# Shaping a nanobody against a response regulator receiver protein

The target is a response regulator receiver protein from Desulfococcus.

Target sequence: MVTIMTVGAAVSSGEFSDEIGARDAAKAVSVDSGGAALDMLLEKQVDLVIVDETLKDMSGLDLARQVAVKNPLAAVALVSPLSEEAFHETTEGLGLLAQLPPHPRRSDARVLLEKFARVVRMTERVGG

Starting nanobody, numbered sequentially along the chain: EVQLVESGGGLVQPGGSLRLSCAASGVTSGNNIMGWFRQAPGKGREFVATHSNLNGIIRTNYADSVKGRFTISRDNAGNSVYLQMNSLRAEDTAVYYCLFLEFLSPRADERILYWGQGTQVTVSS

Predicted structure:
């Protein structure tokens, strides 16, 4: 079973959040700030972090940078309105799993979960 | 397919040193993260240290519990990673697992994680 954390309003409600929460073999938790996300990452193993573009206490990009440094095994998806090229340049070297569009929809959640499922299959070797 | 072989574990007294090695084979991408997690009996896996090379950007990261005592390094070819462990304490006793996180595209948006078999480190007087 994997733990998925959503951070911020665009990813913690609506059909996107419903699709994340309906995933078999996954536990979804939501927090509303970057600080809360970082605190939870110190206390629990989180496998996927899904981050809104703007949080109440920091930017989503700032959180993504801290997660990449402090929790390198966590996969990170970030909401961003940037073009694909601009997003790549801005996040270069962070190893993010995916960019999400503003106001992500159910289909965006499904694509993200398919990418993540490949990672989960590879990581289960040691846990067995 | 990547395969990892750890070595260098053993029994050491408190205050002693060990150097762990992890050799990767089957590597297909220069964009990757190598590093170490550890697992003590009855506990979950704990992050220890990583060395990343993503699009030429090199980063090293350490758990707070090991900063200043452990040093991660990588050979010139990038296929082996080392963990120099100094000032060892009883709480460092664990099975140490090498990890290899390979990024399959230039944009680092697809990844595969591999684990080694583990090497035992025991710190005991």

All structures and outcomes here come from computational prediction, and none from laboratory measurement.

## The binder's CDR loops

Q: L113 lies in the binder's CDR3 and has no assignable contacts, because the starting design cannot be placed reliably on the target. What does L113I do?

A: The change is predicted to be tolerated. It only moves a branch in a hydrophobic side chain, and the placement stays uncertain. The starting sequence remains the working design.

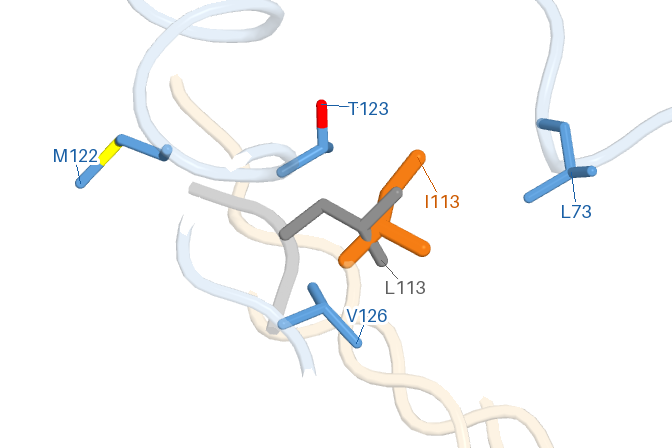
L113I, with the old side chain in gray, the new one in orange, and target L73, M122, T123 and V126 in blue. In every panel, a dashed line is a polar contact in that particular model; the discussion ignores those that don't recur across predictions.

Q: What happens when I57N puts a polar amide in place of a hydrophobic CDR2 residue whose partners are also unknown?

A: The modelled interface deteriorates, so I57 stays. Lost nonpolar surface may be responsible, but there is no dependable structure to check this against.

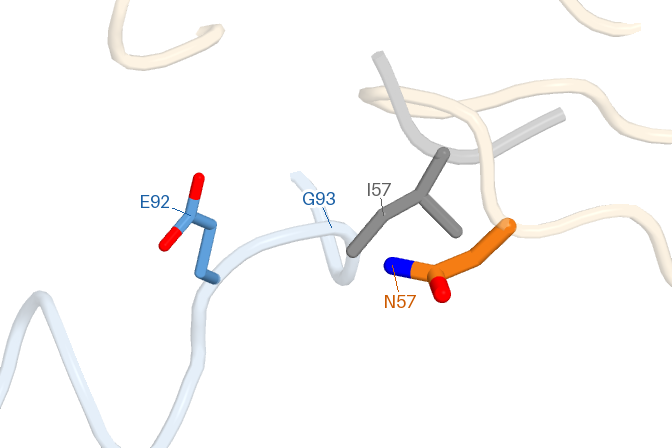
I57N beside target E92 and G93.

Q: How does R59Y in CDR2 fare together with L99T, P106I and R111K in CDR3?

A: This variant is predicted to be damaging and is dropped. It gives up two arginines, a leucine and a rigid proline, and their effects cannot be separated.

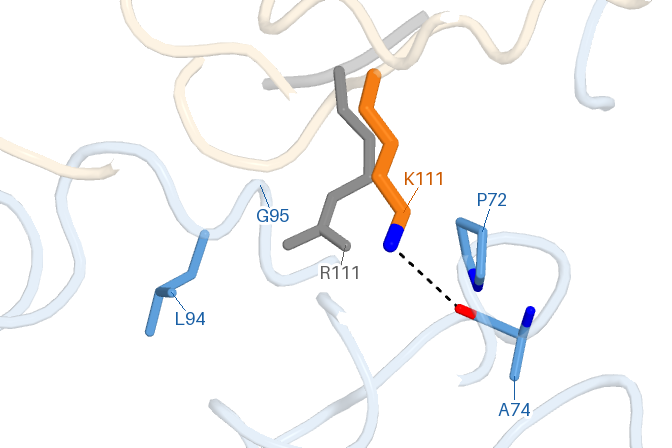
R111K near target P72, A74, L94 and G95, with the earlier binder overlaid on the new pose.

Q: What follows from combining S29F in CDR1 with L104P, D109Y and I112T in CDR3?

A: The modelled interface deteriorates, and none is kept. The proline could restrict the loop or the lost negative charge could matter, but the binding geometry is unresolved.

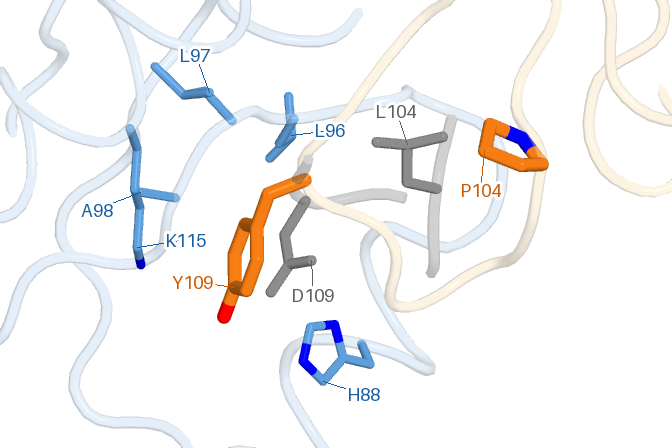
D109Y and L104P with target H88, L96, L97, A98 and K115.

Q: L99K places a positive charge at the base of CDR3. How does the design respond?

A: Lysine is predicted to be damaging, and L99 is retained. The position may prefer a nonpolar side chain, which would be cheaper to shield from water.

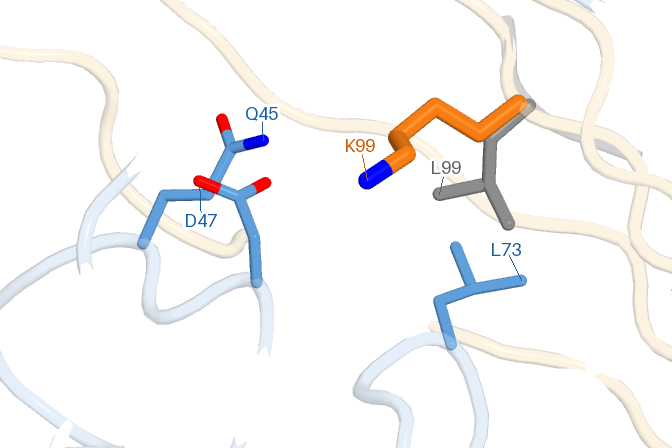
L99K near target Q45, D47 and L73, with the earlier binder overlaid on the new pose.

Q: What is the effect of R59H in CDR2 with P106H, R107K and L113F in CDR3?

A: With these changes the modelled interface deteriorates, so they are discarded. Three new aromatic rings may be hard to accommodate, though no trustworthy contacts show this.

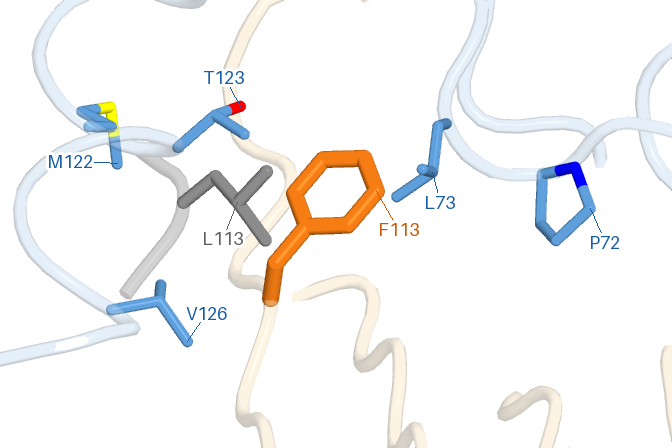
L113F among target P72, L73, M122, T123 and V126.

Q: Suppose L54R in CDR2 accompanies L99R, R107Y and I112H in CDR3. What results?

A: The combination is predicted to be damaging and is set aside. A charge at binder position 99 is a plausible cause, as with L99K, but the other changes could contribute.

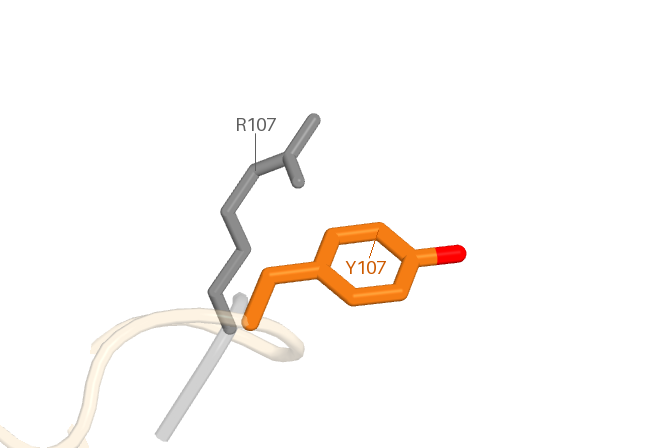
R107Y, with the earlier binder overlaid on the new pose and no target residue near enough to draw.

Q: E110F trades an acidic CDR3 side chain for an aromatic one. What does that do?

A: The modelled interface deteriorates, and E110 stays. A charged or water-friendly group may suit this spot, although the placement is too uncertain to say why.

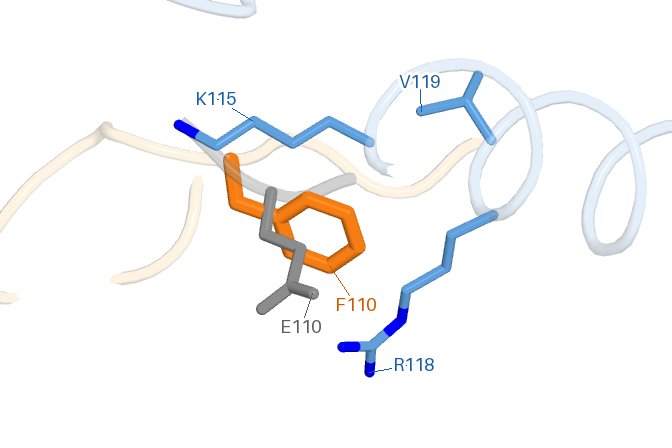
E110F with target K115, R118 and V119.

Q: F103L keeps a CDR3 position hydrophobic while removing its ring. How does it compare?

A: Leucine is predicted to be damaging, so the working design keeps F103. Size or flatness may count here beyond hydrophobicity alone.

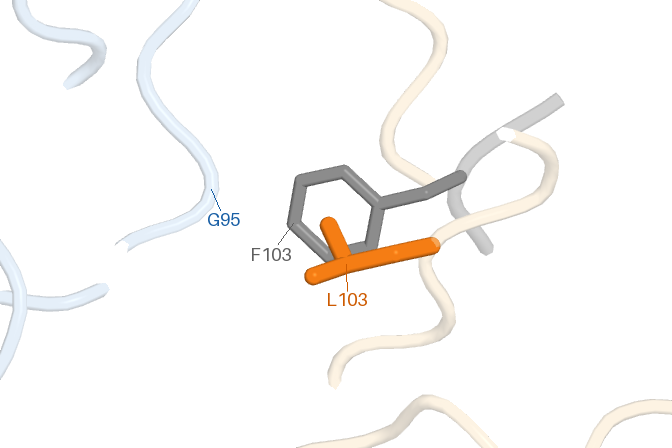
F103L beside target G95.

Q: What about Y114H, which gives the end of CDR3 a smaller, more polar ring?

A: The modelled interface deteriorates, and tyrosine is retained. Its broader surface may be useful, but no reliable contacts explain the result.

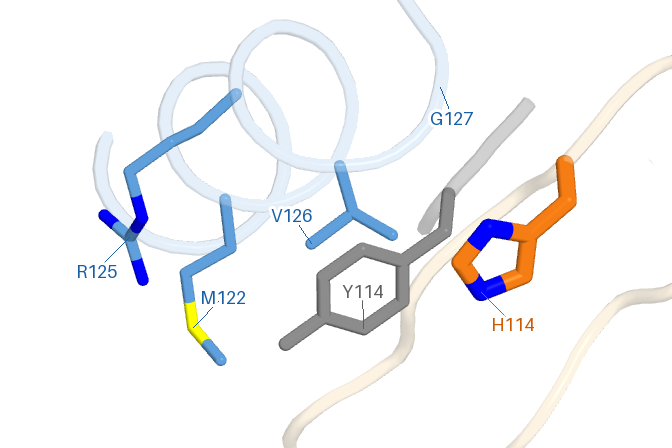
Y114H with target M122, R125, V126 and G127.

Q: P106T frees the CDR3 backbone from a proline ring. What is the outcome?

A: The change is predicted to be damaging and is left out. Proline may help set the loop's shape, which would also fit the variants containing P106I and P106H.

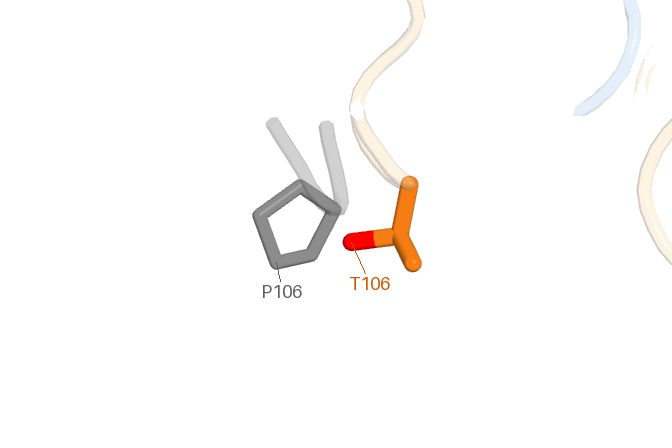
P106T, with no target residue close enough to be shown.

Q: The working design still has no settled position on the target. What happens with T50Y and L54I in CDR2 plus L101I and L113I in CDR3?

A: The modelled interface improves greatly, and this variant becomes the working design. It now has a defined pose. Binder Y50 lies against target V69 and P72 and hydrogen-bonds to the V69 backbone, while binder I54 rests on target G93. Binder I101 and I113 both meet target L73, and the I113 backbone hydrogen-bonds to the backbone of target V120 and M122.

These largely nonpolar target residues plausibly suit isoleucine and tyrosine, whose hydroxyl can also reach exposed backbone. No single change can take the credit, and L113I alone makes little difference in the starting design.

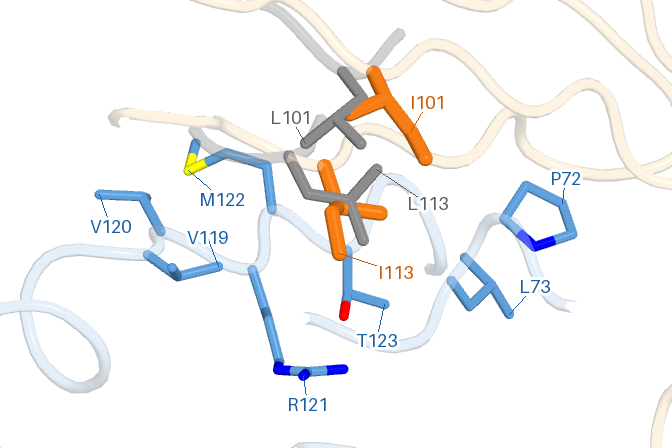
L113I and L101I with target P72, L73 and V119 through T123.

## Around target E84 and H88

Q: Binder Y50 contacts target V69 and P72, and binder R107 lies against target E84 and H88, forming a salt bridge with E84. Binder D109 pairs with target K115, and binder Y114 grazes target M122. What do Y50L, R107Y, D109K and Y114R do together?

A: They are predicted to be severely damaging and are rejected. The binder no longer docks reliably. Leucine cannot make the hydrogen bond of a tyrosine hydroxyl, and binder K109 would bring a like charge toward target K115. Either could contribute, but neither is tested alone.

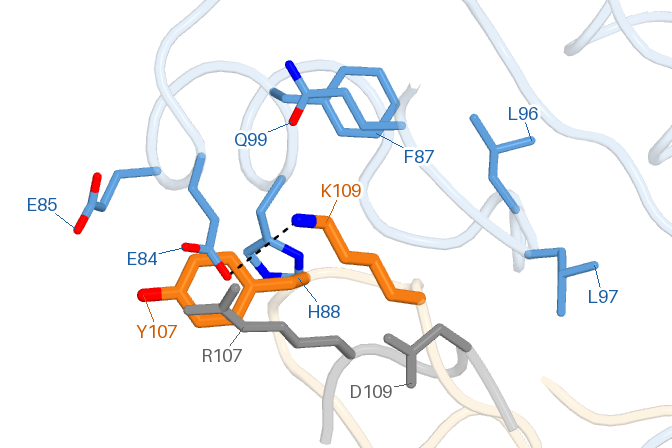
R107Y and D109K with target E84, F87, H88, L96 and L97.

Q: Binder I33 in CDR1 brushes target P72, binder I54 meets target G93, binder R107 engages target E84 and H88, and binder E110 has no consistent partner. How does a variant with I33Q, I54L, R107S and E110I fare?

A: The modelled interface deteriorates sharply, leaving the working design unchanged. The placement again becomes uncertain. Serine may be too short to reach target H88, and a hydrophobic residue at binder position 110 echoes E110F, but the blame cannot be apportioned.

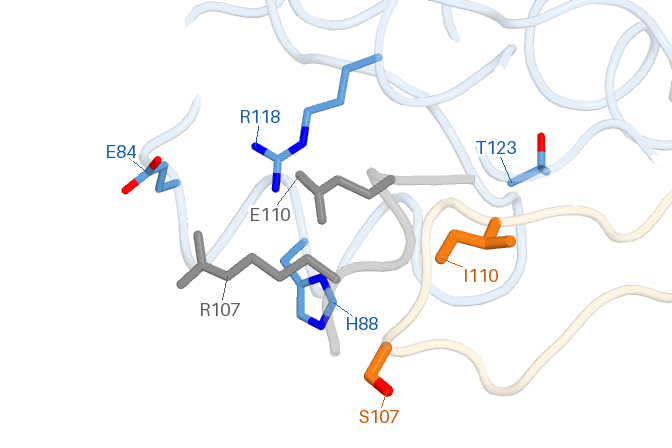
R107S and E110I with target E84, H88, R118 and T123.

Q: What does R107Y do alone, replacing the arginine that touches target H88 and forms a salt bridge with target E84?

A: It is predicted to be advantageous and joins the working design. Binder Y107 keeps contact with target H88 but leaves E84. Elsewhere, the binder's framework gains contacts: F37 with target P72, and R45 in a salt bridge with target E124.

The E84 salt bridge thus appears dispensable, perhaps because an aromatic ring suits the histidine or lets the binder settle differently. The earlier setbacks involving R107Y probably reflect its companion changes or a different background.

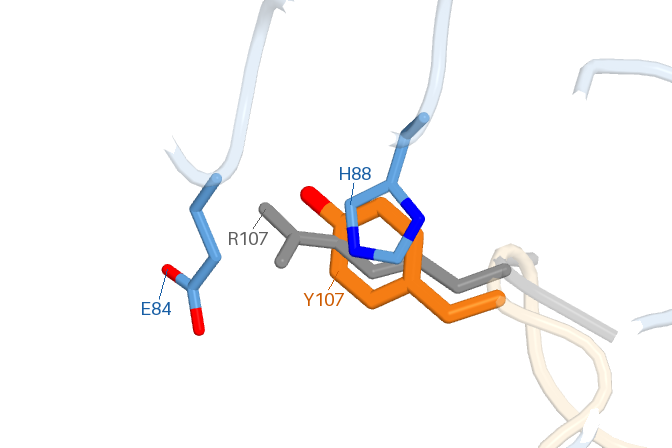
R107Y beside target E84 and H88.

## The target loop from E92 to L96

Q: Binder I57 now sits against target E92 and G93. What does I57N do in this setting?

A: The modelled interface deteriorates markedly, so the change is not adopted. Binder N57 still touches target G93 but loses E92, and the salt bridge from binder R45 to target E124 disappears. Asparagine probably offers too little nonpolar surface to cover this loop, consistent with its effect in the starting design.

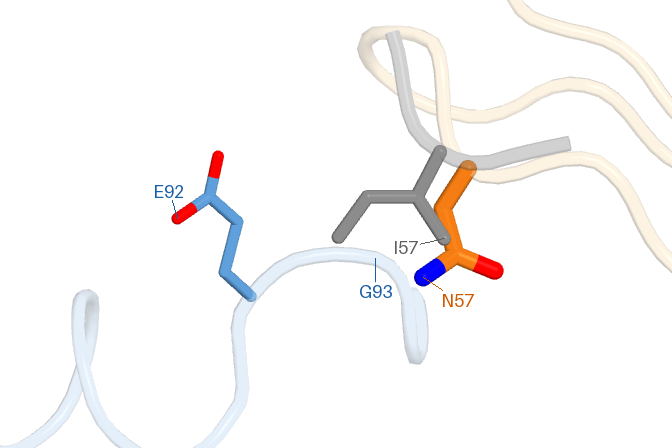
I57N next to target E92 and G93.

Q: Binder I57 contacts target E92 and G93, and binder A108 in CDR3 rests on target G95. Binder N31 in CDR1 and S105 in CDR3 have no persistent partners. What comes of N31S, I57Y, S105G and A108N?

A: The modelled interface improves, and all four are carried forward. Binder Y57 covers target E92 and G93, binder N108 only skims target G95 and L96, and binder S31 and G105 still lack stable contacts. Binder N55 switches from packing against target E92 to hydrogen-bonding with it, while binder I101 gains target P72 and binder F103 gains target G95. The framework contacts gained with R107Y are lost.

Tyrosine may supply the broad surface that asparagine lacks at position 57, and glycine may let CDR3 adjust, but the benefit belongs to the set.

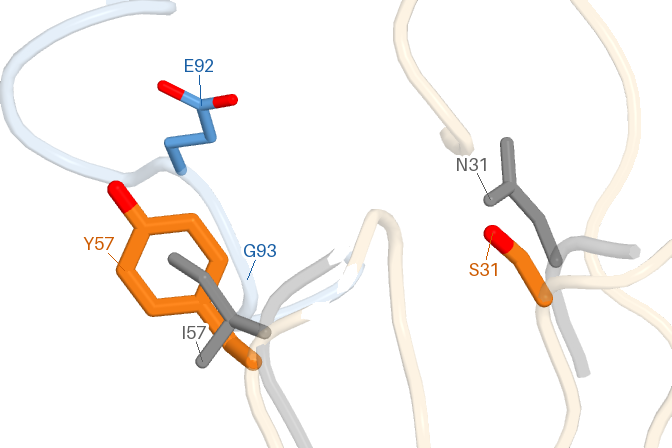
I57Y and N31S with target E92 and G93.

## The interface as a whole

This last variant is the best overall, with a confidently modelled interface that improves greatly on the start. It carries N31S, T50Y, L54I, I57Y, L101I, S105G, R107Y, A108N and L113I.

Final sequence: EVQLVESGGGLVQPGGSLRLSCAASGVTSGSNIMGWFRQAPGKGREFVAYHSNINGYIRTNYADSVKGRFTISRDNAGNSVYLQMNSLRAEDTAVYYCLFIEFLGPYNDERIIYWGQGTQVTVSS

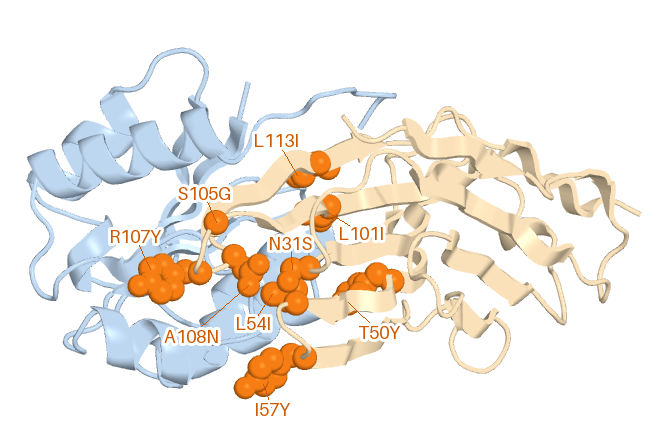
The final complex, with the target in pale blue, the binder in pale orange and side chains that differ from the start as orange spheres.

The predictions favor a hydrophobic cluster around target L73, supplied by binder F37, L99, I101, I113 and W115. Around it, they favor polar groups that reach the target's backbone. Binder Y50 and N61 bond to target V69, binder R59 to target G93, and binder R111 to target P72, A74 and G95. The backbone of binder R111 and I113 also pairs with target V119 and T123, respectively.

Toward the edges, the favored design has aromatic rings at binder positions 57, 103 and 107, facing target E92 and G93, G95, and H88 in turn. It also keeps an acidic residue at binder position 109, opposite target K115.

Single changes to the binder argue against asparagine at 57, lysine at 99, leucine at 103, threonine at 106, phenylalanine at 110 and histidine at 114, although only the first is also tested in a well-defined pose. Removing binder Y50 or reversing the charge of D109 looks risky too, on the weaker evidence of combined changes.